A cysteine, in a loop just ahead of a hydrophobic strand near the end of the chain, was the most distinctive residue of the binding site on the target, a universal stress protein from Actinomycetes bacterium. The binder was a 66-residue miniprotein.

Target sequence: MYSTIAVGSDGSDTAAIAVRAAIDIASRYGAKLLILGAHESAAGASVMAASAGVAIPADPDWEQSLDREVAGDLQPLIDEAAAAGVQAELVVGSGPPAEVLCEVAESRNVDLLVVGSKGMKRKVLGSVPNTVTHKAPCSVLLVKTA

Starting binder sequence: QAASARPRRFRAKVGDYYLYLRFDAPLKEGEEPPEEIRSAADLEAKFPADSGEREAALRLMRDLAQ

Predicted structure:
């Protein structure tokens, strides 16, 4: 049975649909829920700046500021999970979102990874759901969000 | 003993959800169409060995269909 469920969220209203589905599932199975967010790494930002010929010193607190921002955006979802009686933990990673989701799913022994779908009528280019369904080390539940 | 010599990916549509099942080792990079799972019986046919993963998937499919 599922014991650890994770859900990816970028803080958007459409991502919240997937998070609420994950909360409902976790509640049904008595599972722990991880709510996962991601932001760009300081190393990634530095490489892009160098490629563009820009030598801007990184703010030494840059990643900590992004961690707090992502955590703040996702805190209402933690509160929703608690109101539903679900043990939820916020996990914020640095780097490409799909890679962060898959890495956390592996390191935290996630049994089910939940992600929202985007643009059912759109061609999806480099989309997180597409990459996650191919690379995740566990089953993936894709929630229709549009 | 492992159930499959090669990785396989399965997809089931249940209501507003797509459930992607990964009972085998992760696939290499690249886009491959997943096999369709059309029913609980179809899932059991594709994963004939009783396993915790199969039981979890069957239960989830049933719960989401309600």
């Amino acid at each position: 049975m599922y014991s650890t469920i994770a859900v990816g969220s970028d803080g958007s209203d459409t991502a919240a649909i997937a998070v609420r589905a994950a909360i409902d599932i976790a509640s049904r199975y008595g599972a722990k829920l991880l709510i996962l967010g991601a932001h760009e790494s300081a190393a990634g930002a530095s490489v892009m700046a160098a490629s563009a010929g820009v030598a801007i010193p990184a703010d030494p607190d840059w990643e900590q500021s992004l961690d707090r921002e992502v955590a703040g955006d996702l805190q209402p979802l933690i509160d929703e999970a608690a109101a539903a009686g679900v043990q939820a933990e916020l996990v914020v990673g640095s780097g490409p979102p799909a890679e962060v989701l898959c890495e956390v799913a592996e390191s935290r022994n996630v049994d089910l990874l939940v992600v929202g779908s985007k643009g059912m009528k759109r061609k999806v280019l480099g989309s997180v759901p597409n990459t996650v369904t191919h690379k995740a080390p566990c089953s993936v539940l894709l929630v229709k969000t549009a | 003993q492992a159930a499959s010599a090669r990785p396989r990916r399965f997809r089931a549509k249940v209501g507003d959800y797509y459930l992607y099942l990964r009972f085998d080792a992760p696939l290499k990079e690249g886009e491959e169409p997943p096999e369709e799972i059309r029913s609980a019986a179809d899932l059991e046919a594709k994963f004939p060995a009783d396993s915790g993963e199969r039981e979890a998937a069957l239960r989830l499919m049933r719960d989401l269909a309600q």

All structures and binding changes were computed from predicted interfaces, and none was measured. At the start, the binder's second strand paired through its backbone with the target strand Val140–Val143, just beyond Cys138, while its second helix lay against the target's Met1, Tyr2, Ile25, Tyr29 and Leu112. Each candidate was made from, and compared with, the best design so far, called the incumbent.

## Candidate 1: Y18I

Binder Tyr18, in the second strand, packed against target Leu142 and was hydrogen-bonded to it backbone to backbone. The Y18I variant was predicted to bind more strongly than the starting design and became the incumbent. Ile18 kept both interactions. Binder Arg22 gained a backbone hydrogen bond to target Ser139, while binder Leu64 left target Leu141. Isoleucine's β-branched side chain favors strands and may have steadied the pairing.

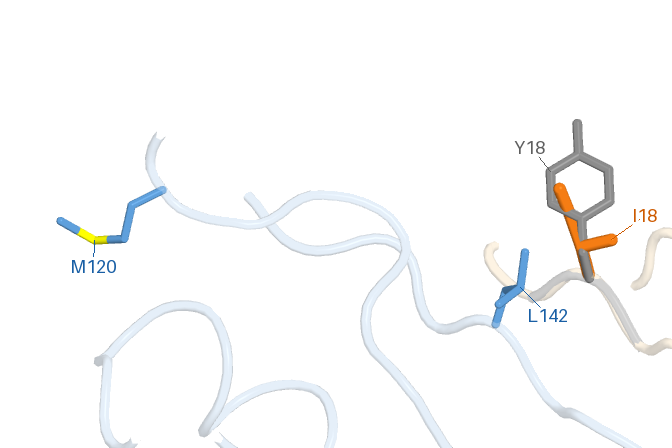
Y18I near target Met120 and Leu142, with the old side chain gray, the new one orange and target residues blue. These views use one predicted model apiece and draw its polar contacts as dashes; some don't hold up in repeat predictions, and the text doesn't count them.

## Candidate 2: L19I/Y20Q/A56L

Binder Leu19 rested on target Leu141, Tyr20 paired with Val140 and covered Thr133 and Leu142, and helical Ala56 met Met1 and Tyr2. The variant's predicted binding fell far short of the incumbent's. No reliable pose emerged. Losing the aromatic ring or crowding the target's N-terminus could have contributed.

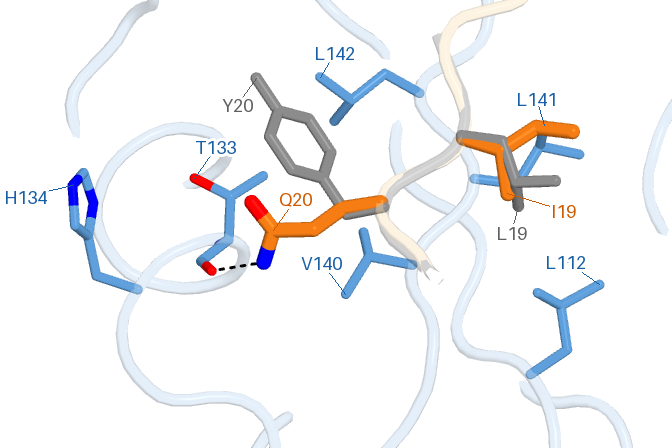
Y20Q and L19I with target Thr133, Val140, Leu141 and Leu142.

## Candidate 3: D16E/I18V/L19F/L60M

The backbone of binder Asp16 bonded to target Lys144, Ile18 and Leu19 contacted Leu142 and Leu141, and helical Leu60 sat against Tyr2, Tyr29 and Leu112. With these changes, the modelled complex seemed far more loosely bound. Its arrangement was uncertain. Although the chemistry was largely conserved, side-chain shape may have mattered in these hydrophobic patches.

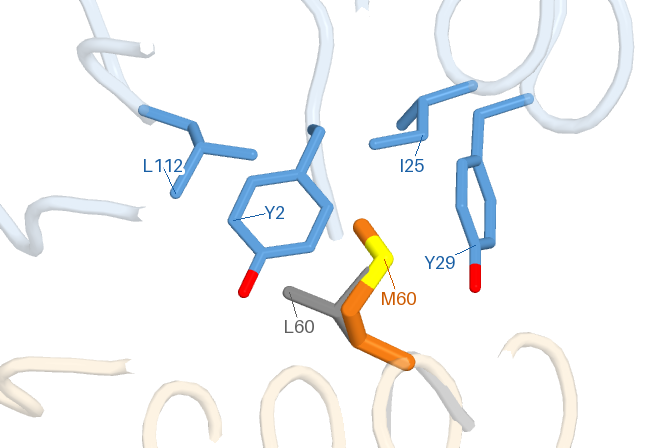
L60M among target Tyr2, Ile25, Tyr29 and Leu112.

## Candidate 4: Y17D/L19V/D63Q

Binder Tyr17 covered target Leu141 and Val143, Leu19 also met Leu141, and helical Asp63 hydrogen-bonded to Tyr29. The variant's computed affinity was much lower than the incumbent's. It could not be placed with confidence. Putting aspartate against a nonpolar surface was a plausible cause, though that change was not isolated.

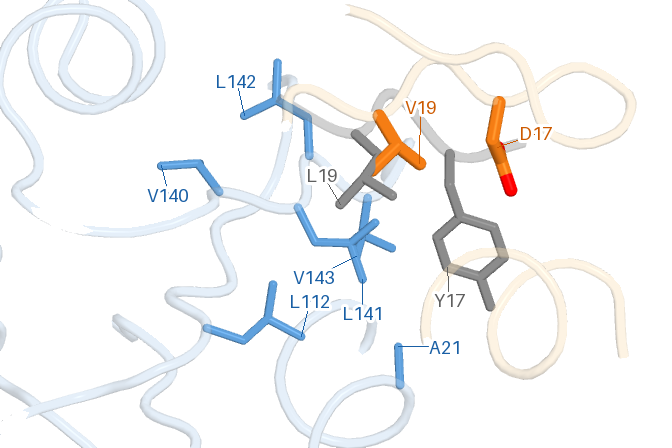
Y17D and L19V, laid onto the earlier pose, near target Leu141 and Val143.

## Candidate 5: A12Y/Y17L/L19V/Y20F

Binder Ala12, in the first strand, had no lasting target contact, whereas Tyr17, Leu19 and Tyr20 lined the target strand. The variant was expected to show weaker binding than the incumbent. Leu17, Val19 and Phe20 retained their predecessors' partners, and Tyr12 found none. Binder Asp16 and Asp63 gained contacts with target Lys144 and Arg28, but Ile18 lost its packing on Leu142 and Ala56 left Tyr2. The smaller hydrophobic side chains perhaps preserved the pose while filling it less well.

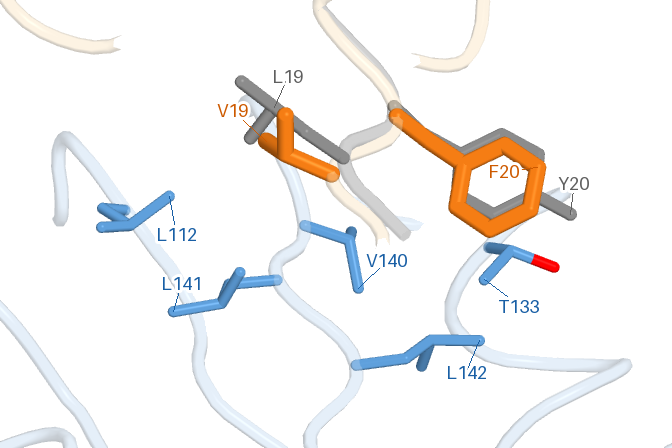
Y20F and L19V beside target Thr133, Val140, Leu141 and Leu142.

## Candidate 6: Y20E/L21Y/L60Q

Binder Tyr20 lay over target Thr133 and Leu142, Leu21 only grazed Ser139, and Leu60 contacted Tyr2, Tyr29 and Leu112. In the prediction, the variant greatly underperformed the incumbent. No dependable complex was obtained. Polar side chains in both the strand and helix patches probably made poor partners for those largely nonpolar surfaces.

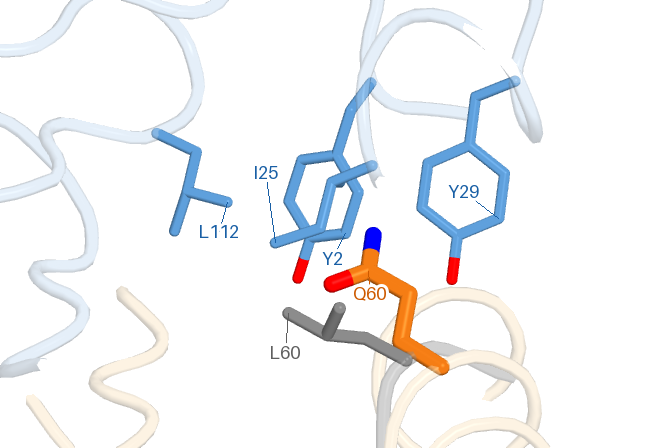
L60Q, laid onto the earlier pose, among target Tyr2, Ile25, Tyr29 and Leu112.

## Candidate 7: R9W/L19Y/R22Q/A56W

Binder Arg9, in the first strand, hydrogen-bonded to the target backbone at Thr133 and Ala136, and Arg22 did so at Ala136 and Pro137. Leu19 met Leu141, and Ala56 met Met1 and Tyr2. The predicted complex appeared much more loosely bound. The binder had no well-defined position. The changes removed the arginine side chains' hydrogen bonds and added bulky rings, either of which might have been responsible.

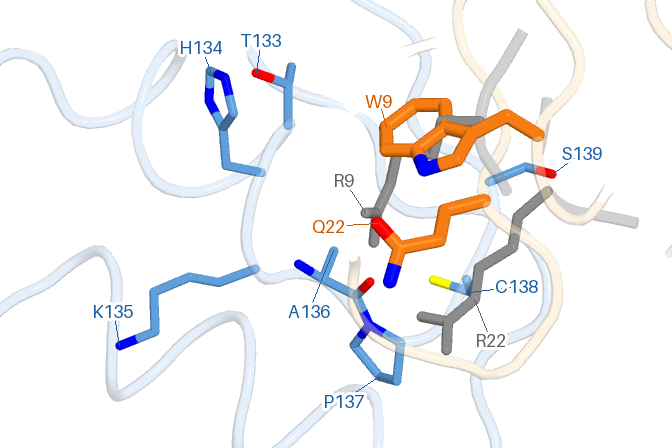
R22Q and R9W, laid onto the earlier pose, along target Thr133–Ser139.

## Candidate 8: P7R/R22L/P34F

Binder Pro7 and Pro34, both in loops, made no persistent target contact, while Arg22 bonded to target Ala136, Pro137 and Ser139 and packed against Pro137 and Cys138. The variant's predicted affinity was higher, and it became the incumbent. Leu22 gave up the hydrogen bonds but kept the packing, Phe34 settled on target Thr133 and His134, and Arg7 brushed His134. Binder Tyr20 also packed against Val140. Added nonpolar coverage may have helped, although no single change could be credited.

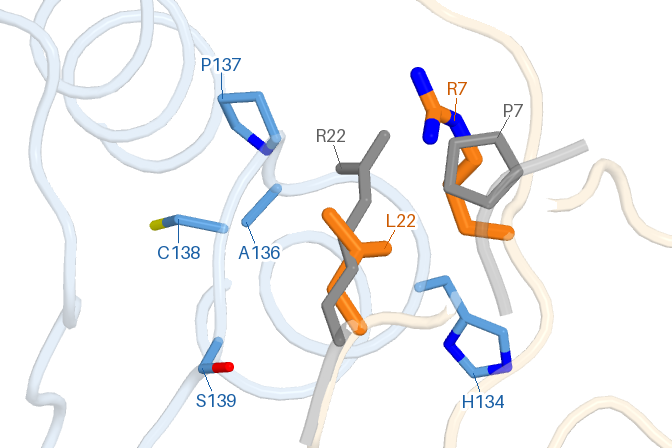
R22L and P7R near target His134, Pro137 and Cys138.

## Candidate 9: G52P

Binder Gly52, early in the second helix, scarcely reached target Met1. The G52P variant was expected to bind on par with the incumbent and was not kept. Pro52 remained marginal, although binder Leu64 regained target Leu141. Proline is often tolerated near the start of a helix, which may explain the result.

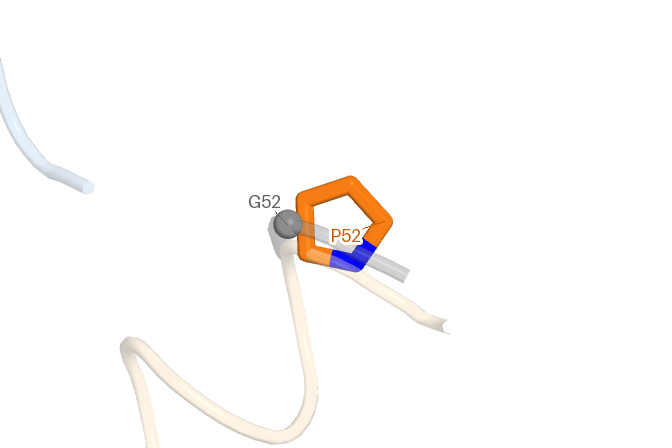
G52P, with no target residue close enough to be drawn.

## Candidate 10: L19W/Y20V/R59F/D63W

Binder Leu19 and Tyr20 covered target Thr133 and Val140–Leu142, while on the helix Arg59 lay against Met1 and Tyr29 and Asp63 bonded to Tyr29. The variant's computed binding was far poorer than the incumbent's. No trustworthy pose was found. Large rings may have crowded the interface, and valine would have covered less of it than tyrosine.

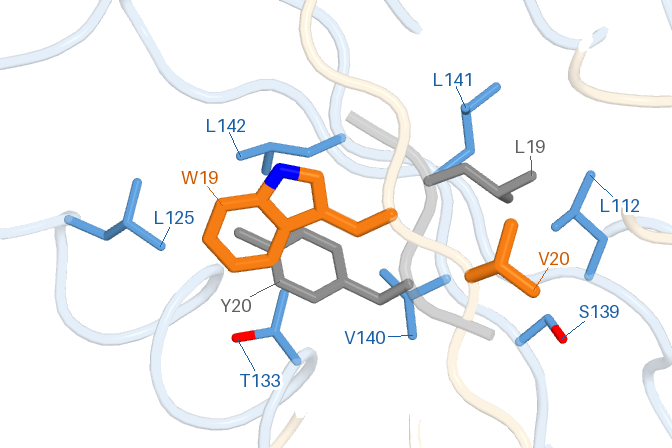
L19W and Y20V, laid onto the earlier pose, beside target Thr133 and Val140–Leu142.

## Candidate 11: A57L/R59I/D63S

On the binder helix, Ala57 skimmed target Tyr2, Arg59 contacted Met1 and Tyr29, and Asp63 hydrogen-bonded to Tyr29. With these changes, the complex was modelled as far more loosely bound. Its geometry was unresolved. Because the strand sequence was untouched, the result suggested that the helix also mattered, through its contacts or its folding.

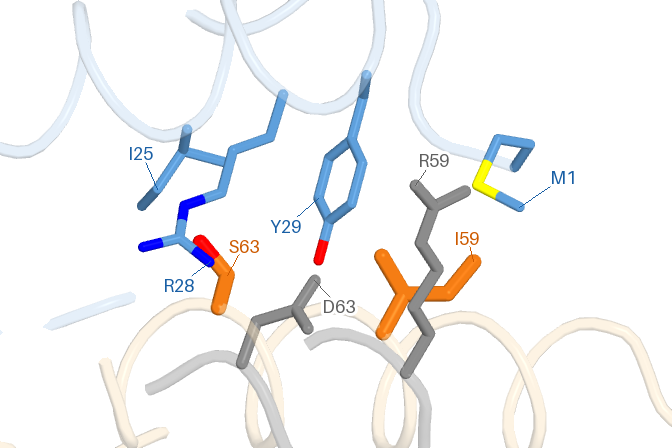
R59I and D63S, laid onto the earlier pose, near target Met1, Arg28 and Tyr29.

## Candidate 12: S4A

Binder Ser4, in the N-terminal loop, made only glancing contact with target Lys135. The S4A variant's predicted affinity was about the same as the incumbent's, and it was set aside. Ala4 packed against Lys135, but so small and peripheral a contact presumably added little.

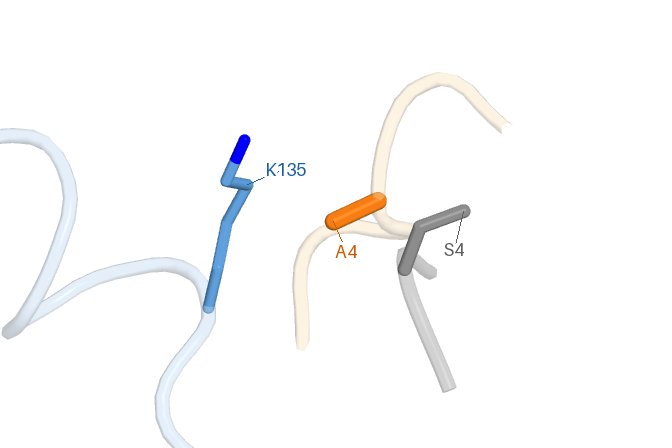
S4A beside target Lys135.

## Candidate 13: I18D

Binder Ile18 paired with and packed against target Leu142. The I18D variant was predicted to show weaker binding than the incumbent. Asp18 kept both interactions, but binder Leu60 lost target Ile25, and Arg9 traded contacts with Thr133 and Cys138 for a bond to the His134 backbone. Aspartate is charged and a poor strand former, so it probably suited this position less well than isoleucine.

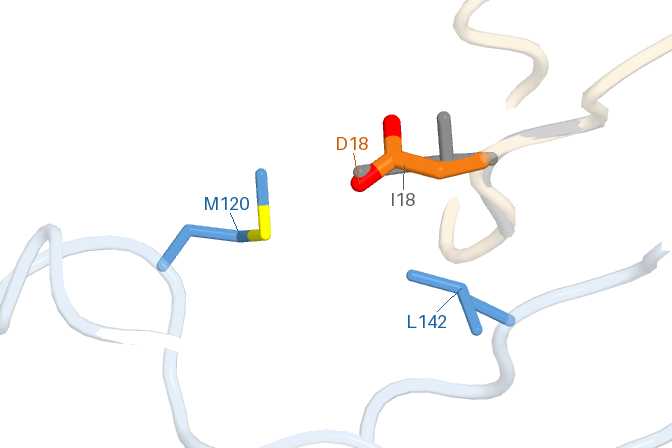
I18D near target Met120 and Leu142.

## Candidate 14: A5E/D16W/A56L

In the binder's loops, Ala5 lightly touched target His134 and Asp16 paired with the Lys144 backbone, while helical Ala56 met Met1 and Tyr2. Predicted binding fell well below the incumbent's, by a large margin. The variant had no reliable placement. Tryptophan may have distorted the loop leading into the strand, or leucine may have been too large beside Tyr2.

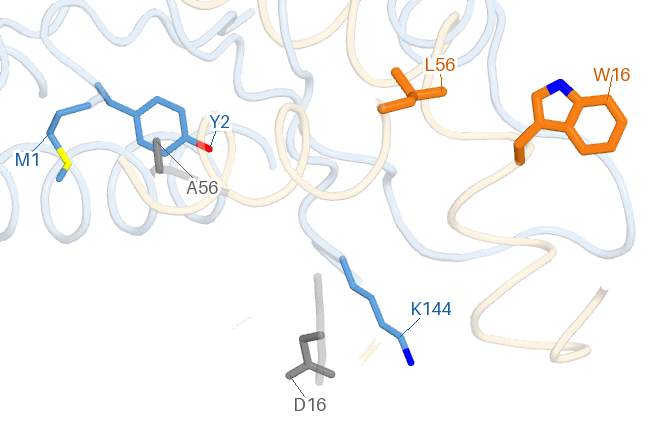
D16W and A56L, laid onto the earlier pose, with target Met1, Tyr2 and Lys144.

## Candidate 15: R7P/I18Y/L22Q

Binder Arg7 grazed target His134, Ile18 lay on Leu142, and Leu22 rested on Pro137 and Cys138. The modelled complex seemed about as tightly bound as the incumbent, which was retained. Pro7 made no steady contact, Tyr18 behaved like Ile18, and Gln22 exchanged packing for hydrogen bonds to Ala136 and Ser139. Binder Pro26 reached target Pro137, while Arg9 lost Thr133 and Ala136. Gains and losses may have cancelled.

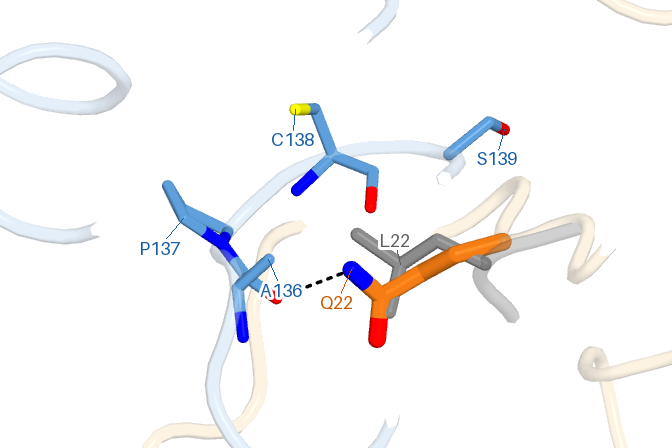
L22Q beside target Ala136, Pro137, Cys138 and Ser139.

## Candidate 16: I18L/Y20L/A56D

Binder Ile18 contacted target Leu142, Tyr20 spanned Thr133, Val140 and Leu142, and Ala56 met Met1 and Tyr2. The variant's computed affinity was far lower than the incumbent's. The strand pairing survived, and Asp56 added a hydrogen bond to the Met1 backbone. However, Leu20 no longer reached Leu142, binder Arg9 and Phe34 lost their packing on Thr133, and Arg9 lost its bond to Cys138. Thinner coverage, or the charge placed against Tyr2, may have outweighed the new bond.

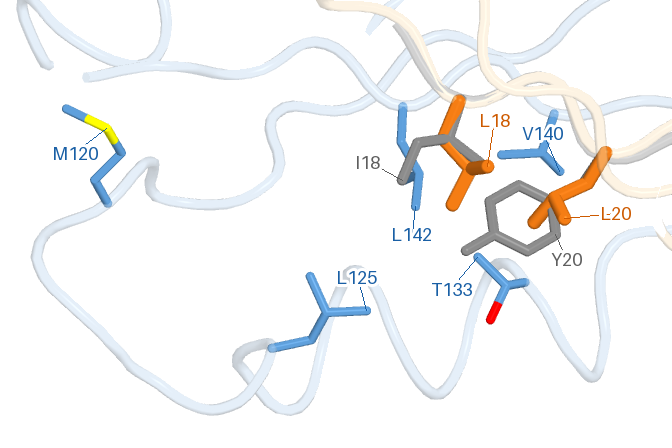
Y20L and I18L near target Thr133, Val140 and Leu142.

## Candidate 17: K13D/E32P/P33D/P48K

Binder Lys13, in the first strand, and the loop residues Glu32 and Pro48 had no sustained target contact, and Pro33 just reached target His134. The variant was expected to show stronger binding and became the incumbent. Asp13 formed a salt bridge with target Lys144, while the other new residues made no steady contact. Binder Gly15 and Ile18 also engaged Lys144, and Arg9 shifted from Thr133 and Ala136 to the His134 backbone. Charge reversal opposite the lysine was the likeliest explanation, but it was not tested alone.

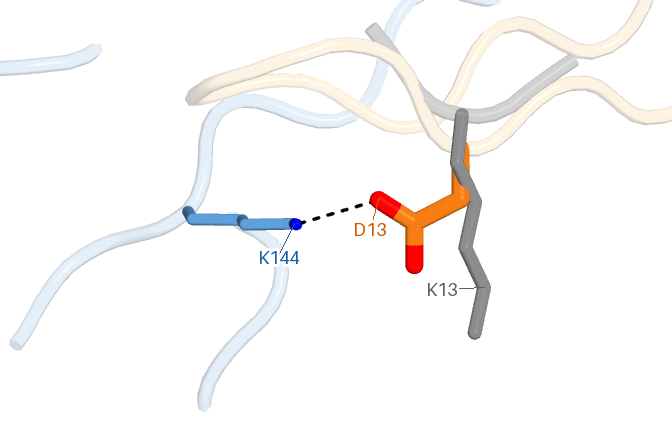
K13D beside target Lys144.

## Candidate 18: G52P

In the new incumbent, binder Gly52 still lay at the fringe of target Met1. The G52P variant's predicted binding paralleled the incumbent's, and the change was not adopted. Pro52 was equally peripheral, consistent with its earlier neutral effect.

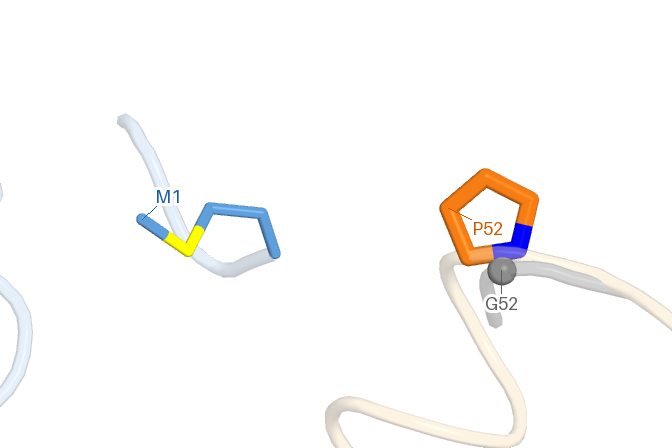
G52P near target Met1.

## Candidate 19: G52E

This change replaced the same binder glycine at the edge of target Met1. With G52E, the modelled complex seemed more loosely bound. Glu52 hardly touched Met1, and binder Arg9 gained a hydrogen bond to the target's Ala136 backbone. The contacts did not explain the decline.

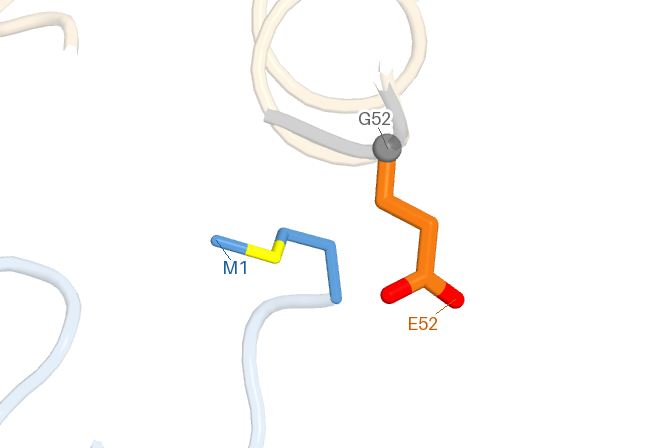
G52E near target Met1.

## Final design and the target's preferences

Candidate 17 was the best overall, combining Y18I, P7R/R22L/P34F and K13D/E32P/P33D/P48K. It was predicted to bind far better than the starting design, with a confidently modelled interface.

Final binder sequence: QAASARRRRFRADVGDYILYLLFDAPLKEGEPDFEEIRSAADLEAKFKADSGEREAALRLMRDLAQ

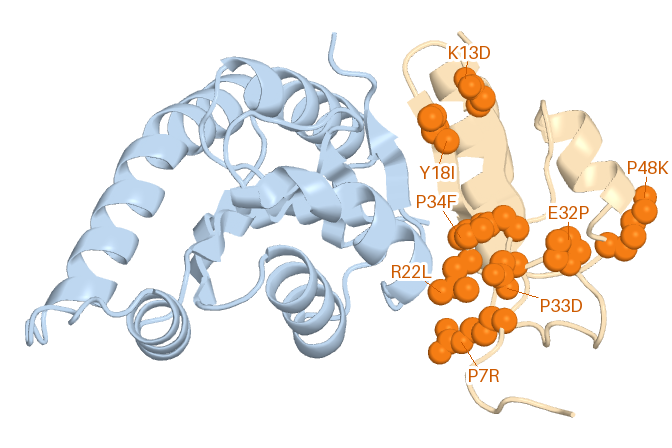
The final complex, with the target pale blue, the binder pale orange and side chains that differ from the start as orange spheres.

The predictions favored a binder strand paired with the target backbone at Val140, Leu142 and Lys144. Along it, they favored large hydrophobic side chains, with binder Tyr17 and Leu19 over target Leu141, isoleucine at position 18, and an aromatic ring at 20 spanning Thr133, Val140 and Leu142. Position 22 accommodated leucine against Pro137 and Cys138, or a polar residue bonding to the nearby backbone. At the margins, the best design placed binder Asp13 opposite target Lys144 and Arg9 against the His134 backbone.

On the binder helix, the favored arrangement was a small Ala56 against target Tyr2, a hydrophobic Leu60 among Tyr2, Tyr29 and Leu112, Arg59 along Met1 and Tyr29, and an acidic Asp63 bonding to Tyr29 and forming a salt bridge with Arg28.

The predictions disfavored aspartate at binder position 18 and glutamate at 52. Every candidate that altered Tyr17, Leu19, Tyr20, Ala56, Arg59, Leu60 or Asp63 also fared worse, often with charge or bulk added to a nonpolar patch. Those changes always came in groups, so the case for preserving each individual residue remained an inference.